# Fitting an antibody to a helical face of muconolactone Delta-isomerase

This site on muconolactone Delta-isomerase from Actinomycetes mixes alanines, leucines and prolines with polar groups and charges of both signs. A binder has to cover the nonpolar parts of a largely helical surface while leaving the polar groups either a partner or access to water.

Target sequence: MEFLVHIEVNWPPDGDPDERRRLAEAEMARGKELAQAGLMKRLWRIPGRWANWGLWEAPDATALHDAVASLPLWPWMTVEVHPVAVHPNDPPGYMS

Starting antibody Fv: VH: EVQLVESGGGLVQPGGSLRLSCAASGFTSNIVAAHWVRQAPGKGLEWVAVVWRNGSSTNYADSVKGRFTISADTSKNTAYLQMNSLRAEDTAVYYCSRADISSFDYFAYWGQGTLVTVSS VL: DIQMTQSPSSLSASVGDRVTITCRASQDILFYLAWYQQKPGKAPKLLIYSADKLHSGVPSRFSGSRSGTDFTLTISSLQPEDFATYYCQQNDIVKSRWTFGQGTKVEIK

In silico complex, binder last:
Amino acid sequence: MEFLVHIEVNWPPDGDPDERRRLAEAEMARGKELAQAGLMKRLWRIPGRWANWGLWEAPDATALHDAVASLPLWPWMTVEVHPVAVHPNDPPGYMS
Amino acid sequence: EVQLVESGGGLVQPGGSLRLSCAASGFTSNIVAAHWVRQAPGKGLEWVAVVWRNGSSTNYADSVKGRFTISADTSKNTAYLQMNSLRAEDTAVYYCSRADISSFDYFAYWGQGTLVTVSS
Amino acid sequence: DIQMTQSPSSLSASVGDRVTITCRASQDILFYLAWYQQKPGKAPKLLIYSADKLHSGVPSRFSGSRSGTDFTLTISSLQPEDFATYYCQQNDIVKSRWTFGQGTKVEIK
């Protein structure tokens, strides 16, 4: 199944900047692993926000949740999940 | 539940080669990576290698880099460890493990292990 | 690379004793630490993940804790089946590497 996932990171203004930096580095590394595992297919930065849209693929909603919740920044995330289906007008080869 | 069975261990001379296999069965749809972990006789555990489900992303411990190659055949639910230029210090029980979506950071699934002995 | 210093290397204890085992990381590893039990001739068994979370089916007498880079496994009341070797393990997710401590052998007194 494919899912469009919106993630926004809500880091506290008085949070430790060294912890923020380490978590952001770990987040990037886990994101790479999720891509290597075939779970995160695309990821787009939302300009001006610590937020992204992603195209994810997982067997079911529980597997998707577990994958997203494995991100180091999970405790500070607001997440929206939108399952998507095949559309007959989907252009061939655009995102390949 | 995932079940793992290793095979291919045995006695080999220094400089020789072996290929280990790890077959997975059970619910494998959530498996995202395969690992090898080894244990020399009377010694501790040592992580050896990982291959991700994309089949091409790998990493190795420094002690084996350049000599060992991990691979996977997803159609057979099987991971492999090709061990070349074997040395006496490679003598160990080799365990395979799998990571699923919820176990990226730790080893929840272990096979029974297969013994590799490198001796003249 | 991240080094895990596990202590003690061995200990003797009696059934019913409270046992503690410590792992120290050479740098900050957040909560990415697990504990394993291994009996002779068997594969390791996961006890604790994410520093303090009990794996399914593991008895509640096992617990884990973190203080900075110091991690502790506690067995609140040692049972006969708990005589084994225990390992800590960290995941360096930035480098995609896994490292084990040297192990702690728990023996019957």

All structures here were modeled, and the binding outcomes were predicted from them rather than measured. Numbering runs sequentially along each chain, and binder residues are labeled heavy or light. Each design was made from, and compared with, the best one so far, called the template.

## 1. Heavy I101→F + heavy F104→Y

In CDR-H3, heavy I101 lay against target L39, A63, D66 and A67, while heavy F104 covered target R30, E33 and L34. The calculation disfavored the pair, and it was dropped. The complex could not be modeled reliably, so neither change could be singled out.

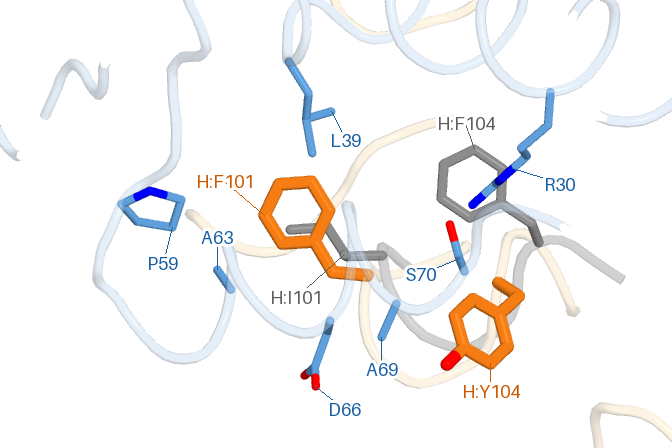
Heavy I101→F + heavy F104→Y near target R30, L39, A63 and D66, with old side chains gray, new ones orange and target residues blue. Throughout, dashed lines are the polar contacts of just the one model drawn; the text counts only contacts that most of the models share.

## 2. Heavy N30→S + light S96→D

Heavy N30 grazed target P59 and A63, and light S96 hydrogen-bonded to target E33. This design was predicted to bind worse and was set aside. Its placement was uncertain. An aspartate might have repelled target E33, but that change was not tested alone.

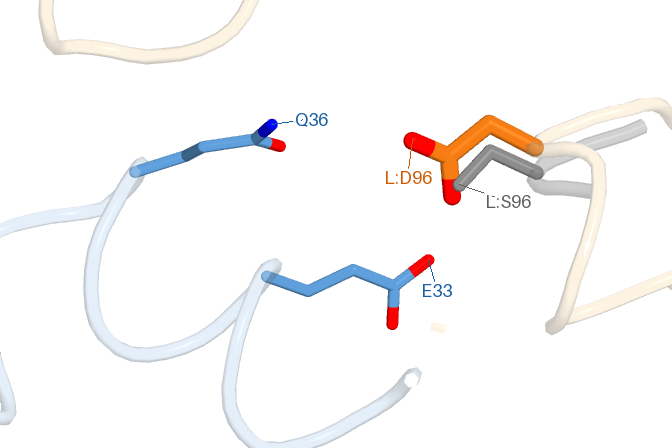
Light S96→D with target E33 and Q36.

## 3. Heavy V32→L + heavy I101→V

Heavy V32 rested on target A37, and heavy I101 on target L39, A63, D66 and A67. Together the changes were predicted to impair binding, so the template stood. No dependable geometry emerged to show whether lengthening one side chain or shortening the other mattered.

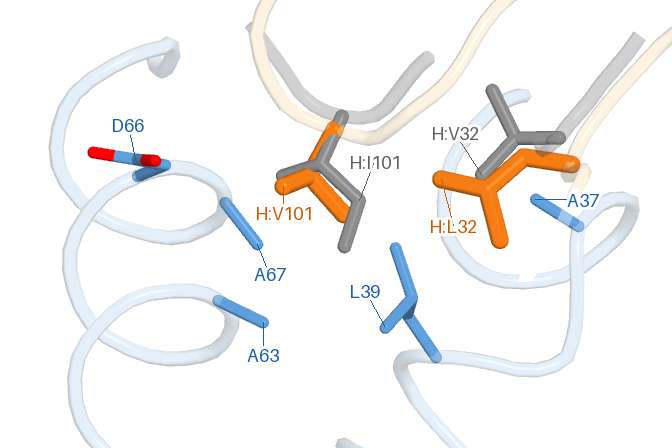
Heavy V32→L + heavy I101→V with target A37, L39, A63, D66 and A67.

## 4. Light I93→V

Light I93 in CDR-L3 sat against target A26 and R30. Predicted binding was about the same, and isoleucine stayed. Valine met target A29 and R30, while heavy S57 gained a hydrogen bond to target Q36. A smaller nonpolar group apparently served this helix equally well.

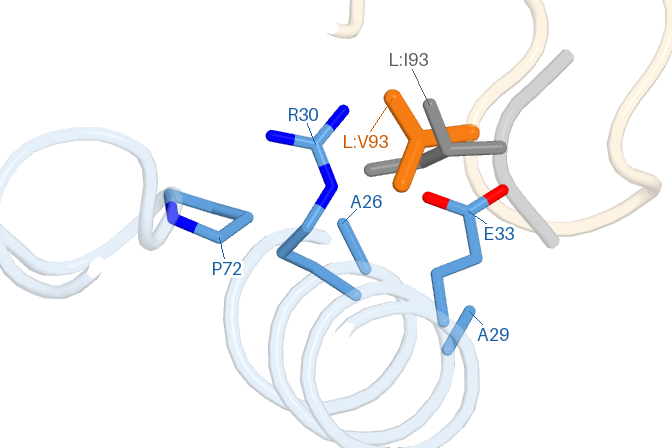
Light I93→V with target A26, A29 and R30.

## 5. Light N91→H

Light N91, also in CDR-L3, only brushed target R30. The calculation favored histidine, and this design became the template.

Light H91 hydrogen-bonded to target E33, suggesting that the larger side chain brought a donor within reach of the carboxylate. Heavy W52 gained contact with target A37, and light L30 with target P72. In exchange, heavy I101 left target D66 and A67, heavy F104 left target E33, and the acidic heavy D105 now lay close to that same glutamate.

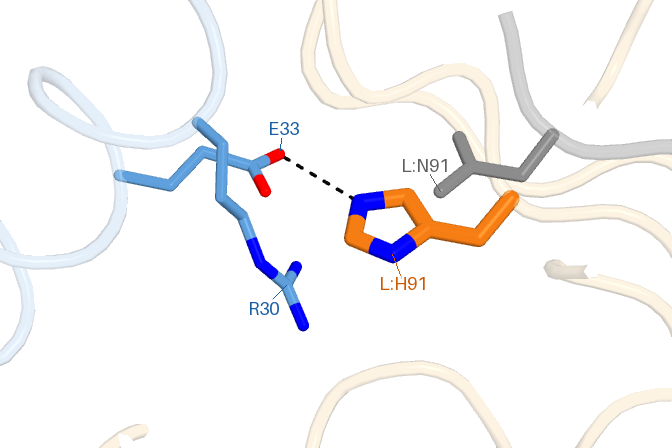
Light N91→H with target R30 and E33.

## 6. Heavy W52→Y + light S96→N

Heavy W52 in CDR-H2 covered target E33, Q36 and A37 and hydrogen-bonded to the glutamine, while light S96 bonded to target E33. The calculation showed no clear preference, and neither change was kept. Tyrosine stayed against target E33 and Q36 and formed a hydrogen bond to the glutamate, which light N96 only skimmed. One donor may have stood in for another.

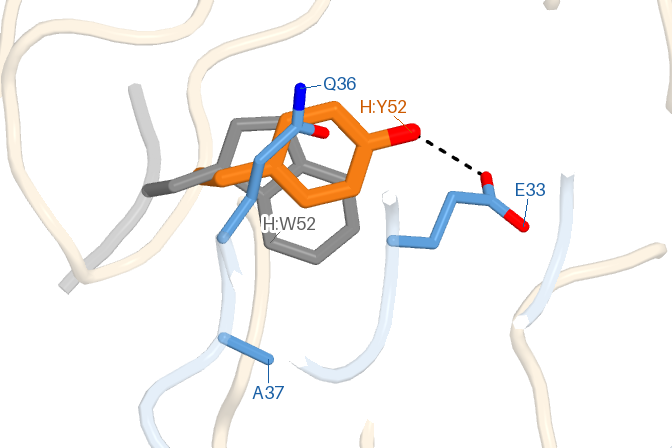
Heavy W52→Y with target E33, Q36 and A37.

## 7. Heavy F104→Y + light Y32→S

Heavy F104 leaned on target R30 and L34, and light Y32 hydrogen-bonded to the backbone of target S70. Predicted binding hardly moved, leaving the template in place. Light S32 had no lasting contact, while heavy Y104 lay against target D66, A69 and S70. The new tyrosine may have compensated near the surface that the old one vacated.

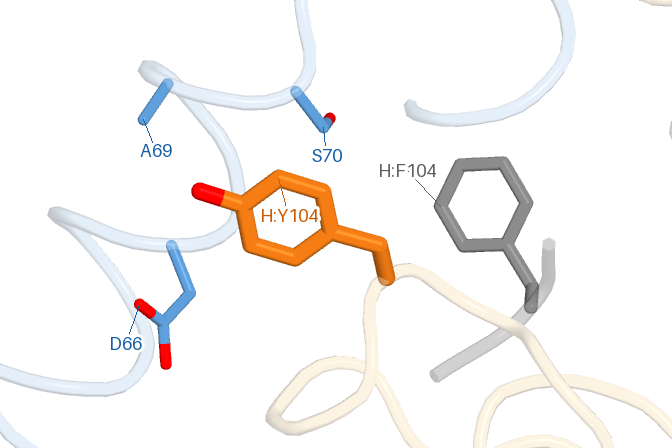
Heavy F104→Y with target D66, A69 and S70, the old binder overlaid on the new pose.

## 8. Heavy I101→E

Heavy I101 now touched target L39 and A63. Glutamate was predicted to bind about as well and was not adopted. It lay against target L39 and P59, while heavy F104 gained target A37 and L39 and heavy R53 lost its packing against target A37. Tolerance of a charge suggested a partly exposed position.

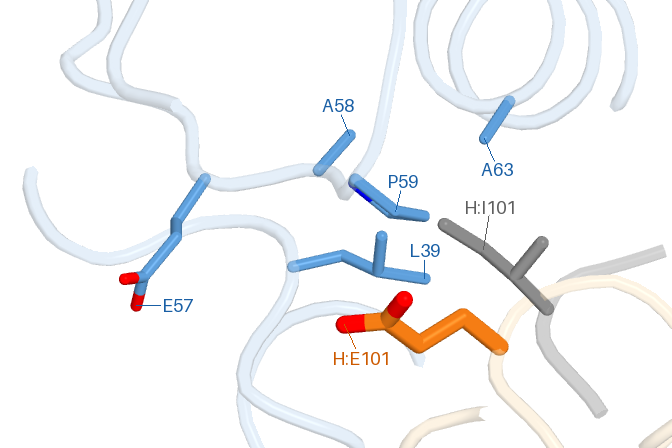
Heavy I101→E with target L39, P59 and A63.

## 9. Heavy I101→Y

The same isoleucine, beside target L39 and A63, was replaced with an aromatic residue. The calculation was indifferent, so the template remained. Tyrosine reached target L39, A58 and P59. Isoleucine, glutamate and tyrosine all maintained contact with target L39, which may have been enough in this template.

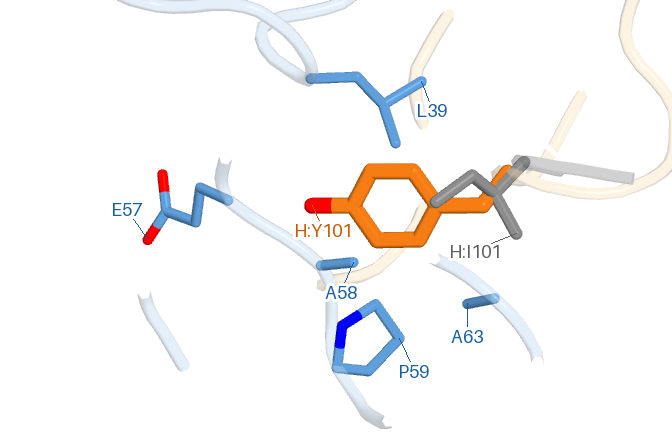
Heavy I101→Y with target L39, A58 and P59.

## 10. Heavy N54→D + heavy F104→I

Heavy N54 rested against target Q36 and shared a backbone hydrogen bond with it, while heavy F104 contacted target R30 and L34. The pair was predicted to improve binding, and both changes were carried forward.

Heavy D54 kept the backbone bond, heavy I104 only grazed target R30, E33, L34 and A37, and light F31 gained contact with target S70. These contacts did not readily explain the gain, and neither change could be credited alone.

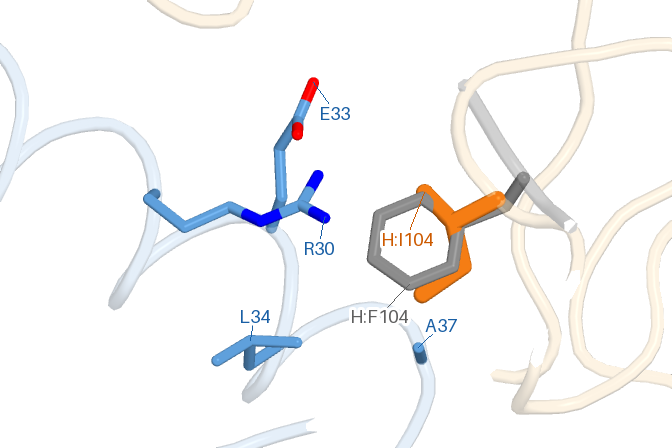
Heavy F104→I with target R30, E33, L34 and A37.

## 11. Light D28→F

Light D28 in CDR-L1 had begun in a salt bridge with target R22 but by now scarcely reached it. The change left predicted binding essentially level and was not retained. Phenylalanine found no stable partner, and light L30 lost contact with target L23. The position had probably become peripheral.

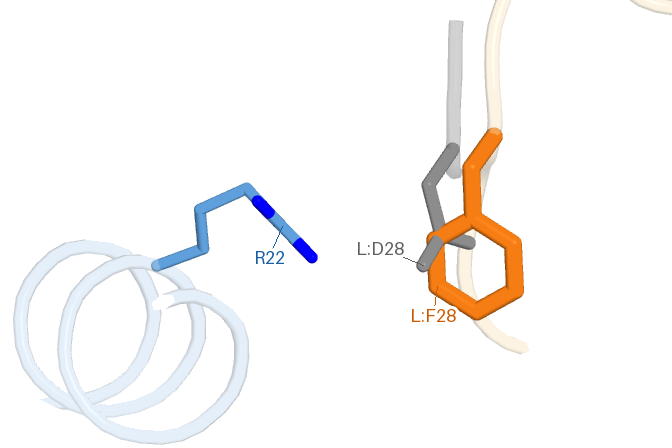
Light D28→F with target R22.

## 12. Light I93→E

Light I93 was nestled against target A26, R30 and P72. With glutamate there, the design was predicted to bind far worse and was discarded.

Light E93 touched target A26, A29 and R30 and even formed a salt bridge with the arginine, but it also lay near target E33. Repulsion and the cost of stripping water from a carboxylate probably outweighed the bridge, penalties that valine had not faced. Elsewhere, heavy R53 lost its contacts with target G38.

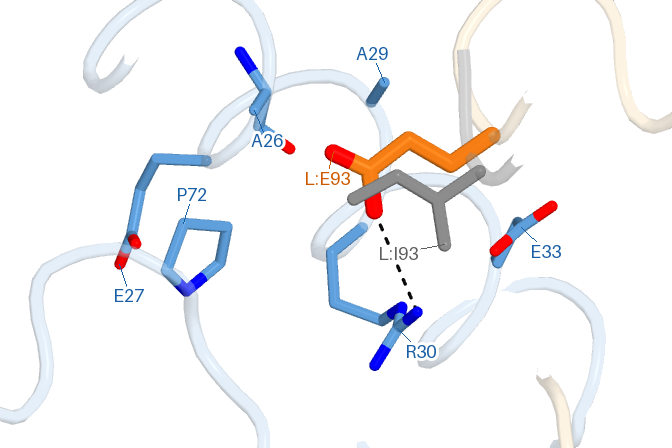
Light I93→E with target A26, A29, R30 and E33.

## 13. Heavy D105→S

Heavy D105 in CDR-H3 formed a salt bridge with target R30 while sitting close to target E33. Serine was favored by the calculation and entered the template.

Heavy S105 hydrogen-bonded to target R30, so the likely benefit was keeping a partner for the arginine without repelling the glutamate. Heavy S102 also gained a hydrogen bond to target D66, heavy I104 settled against target R30, and heavy D54 against target Q36, although heavy R53 let go of target G38.

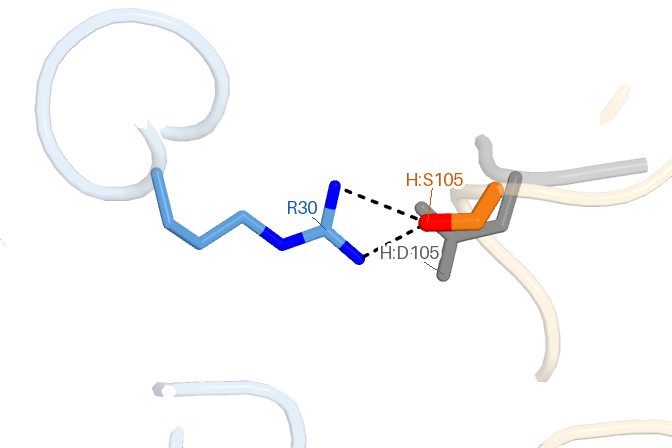
Heavy D105→S with target R30.

## 14. Light H55→E

Light H55 in CDR-L2 had no persistent contact with the target. The prediction was essentially unchanged, and histidine stayed. Glutamate made no steady contact either, presumably lying too far away for its charge to matter.

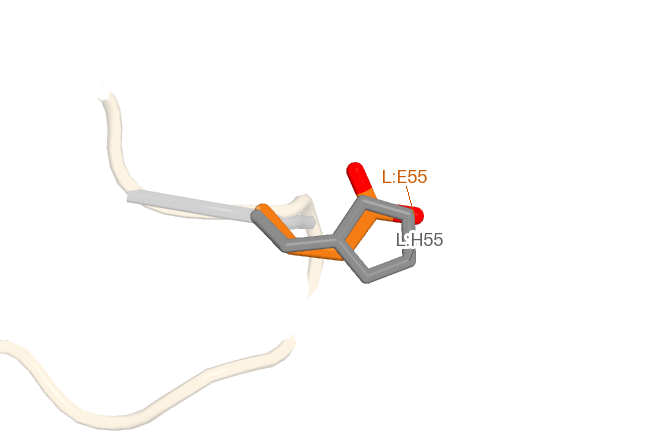
Light H55→E, with no target residue near enough to draw.

## 15. Light L30→V

Light L30 in CDR-L1 spanned target L23 and P72. Shortening it made little predicted difference, and leucine was retained. Valine kept only target P72, while light Y32 gained contact with target R30, possibly offsetting the loss.

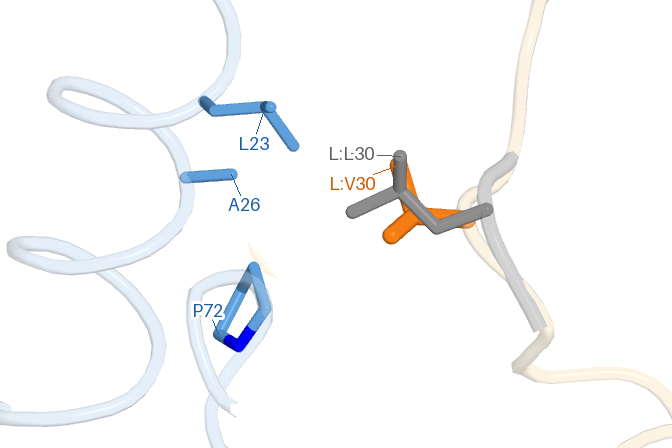
Light L30→V with target L23, A26 and P72.

## The resulting binder and what the target wants

Design 13 was the best overall, carrying light N91→H + heavy N54→D + heavy F104→I + heavy D105→S. It was predicted to bind far better than the starting antibody, with moderate confidence in the modeled interface.

Final Fv: VH: EVQLVESGGGLVQPGGSLRLSCAASGFTSNIVAAHWVRQAPGKGLEWVAVVWRDGSSTNYADSVKGRFTISADTSKNTAYLQMNSLRAEDTAVYYCSRADISSISYFAYWGQGTLVTVSS VL: DIQMTQSPSSLSASVGDRVTITCRASQDILFYLAWYQQKPGKAPKLLIYSADKLHSGVPSRFSGSRSGTDFTLTISSLQPEDFATYYCQQHDIVKSRWTFGQGTKVEIK

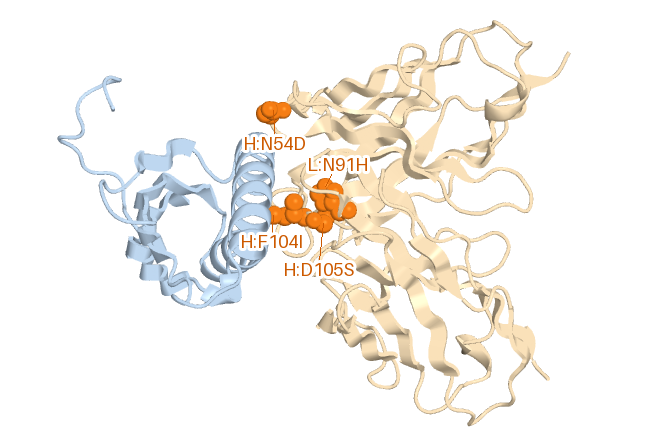
The whole final complex, with the target pale blue, the binder pale orange and side chains that differ from the start as orange spheres.

The predictions favored neutral hydrogen-bonding partners around target R30 and E33, opposite charges about one helical turn apart. Heavy S105 served the arginine, and light H91 and S96 served the glutamate. Beside them, light position 93 suited a branched nonpolar residue, either isoleucine or valine.

At target Q36 and A37, the modeled interface drew on nonpolar contact from heavy V32, an aromatic donor at heavy W52, and hydrogen bonds from heavy R53 and D54 to the target backbone. Heavy I101 and I104 supplied aliphatic contact, the former tolerating quite different side chains, and heavy S102 bonded to target D66. Light L30, F31 and Y32 covered target L23, S70 and P72 with aliphatic and aromatic groups.

The calculations argued chiefly against placing an acidic side chain near target E33, even where it could form a salt bridge with target R30.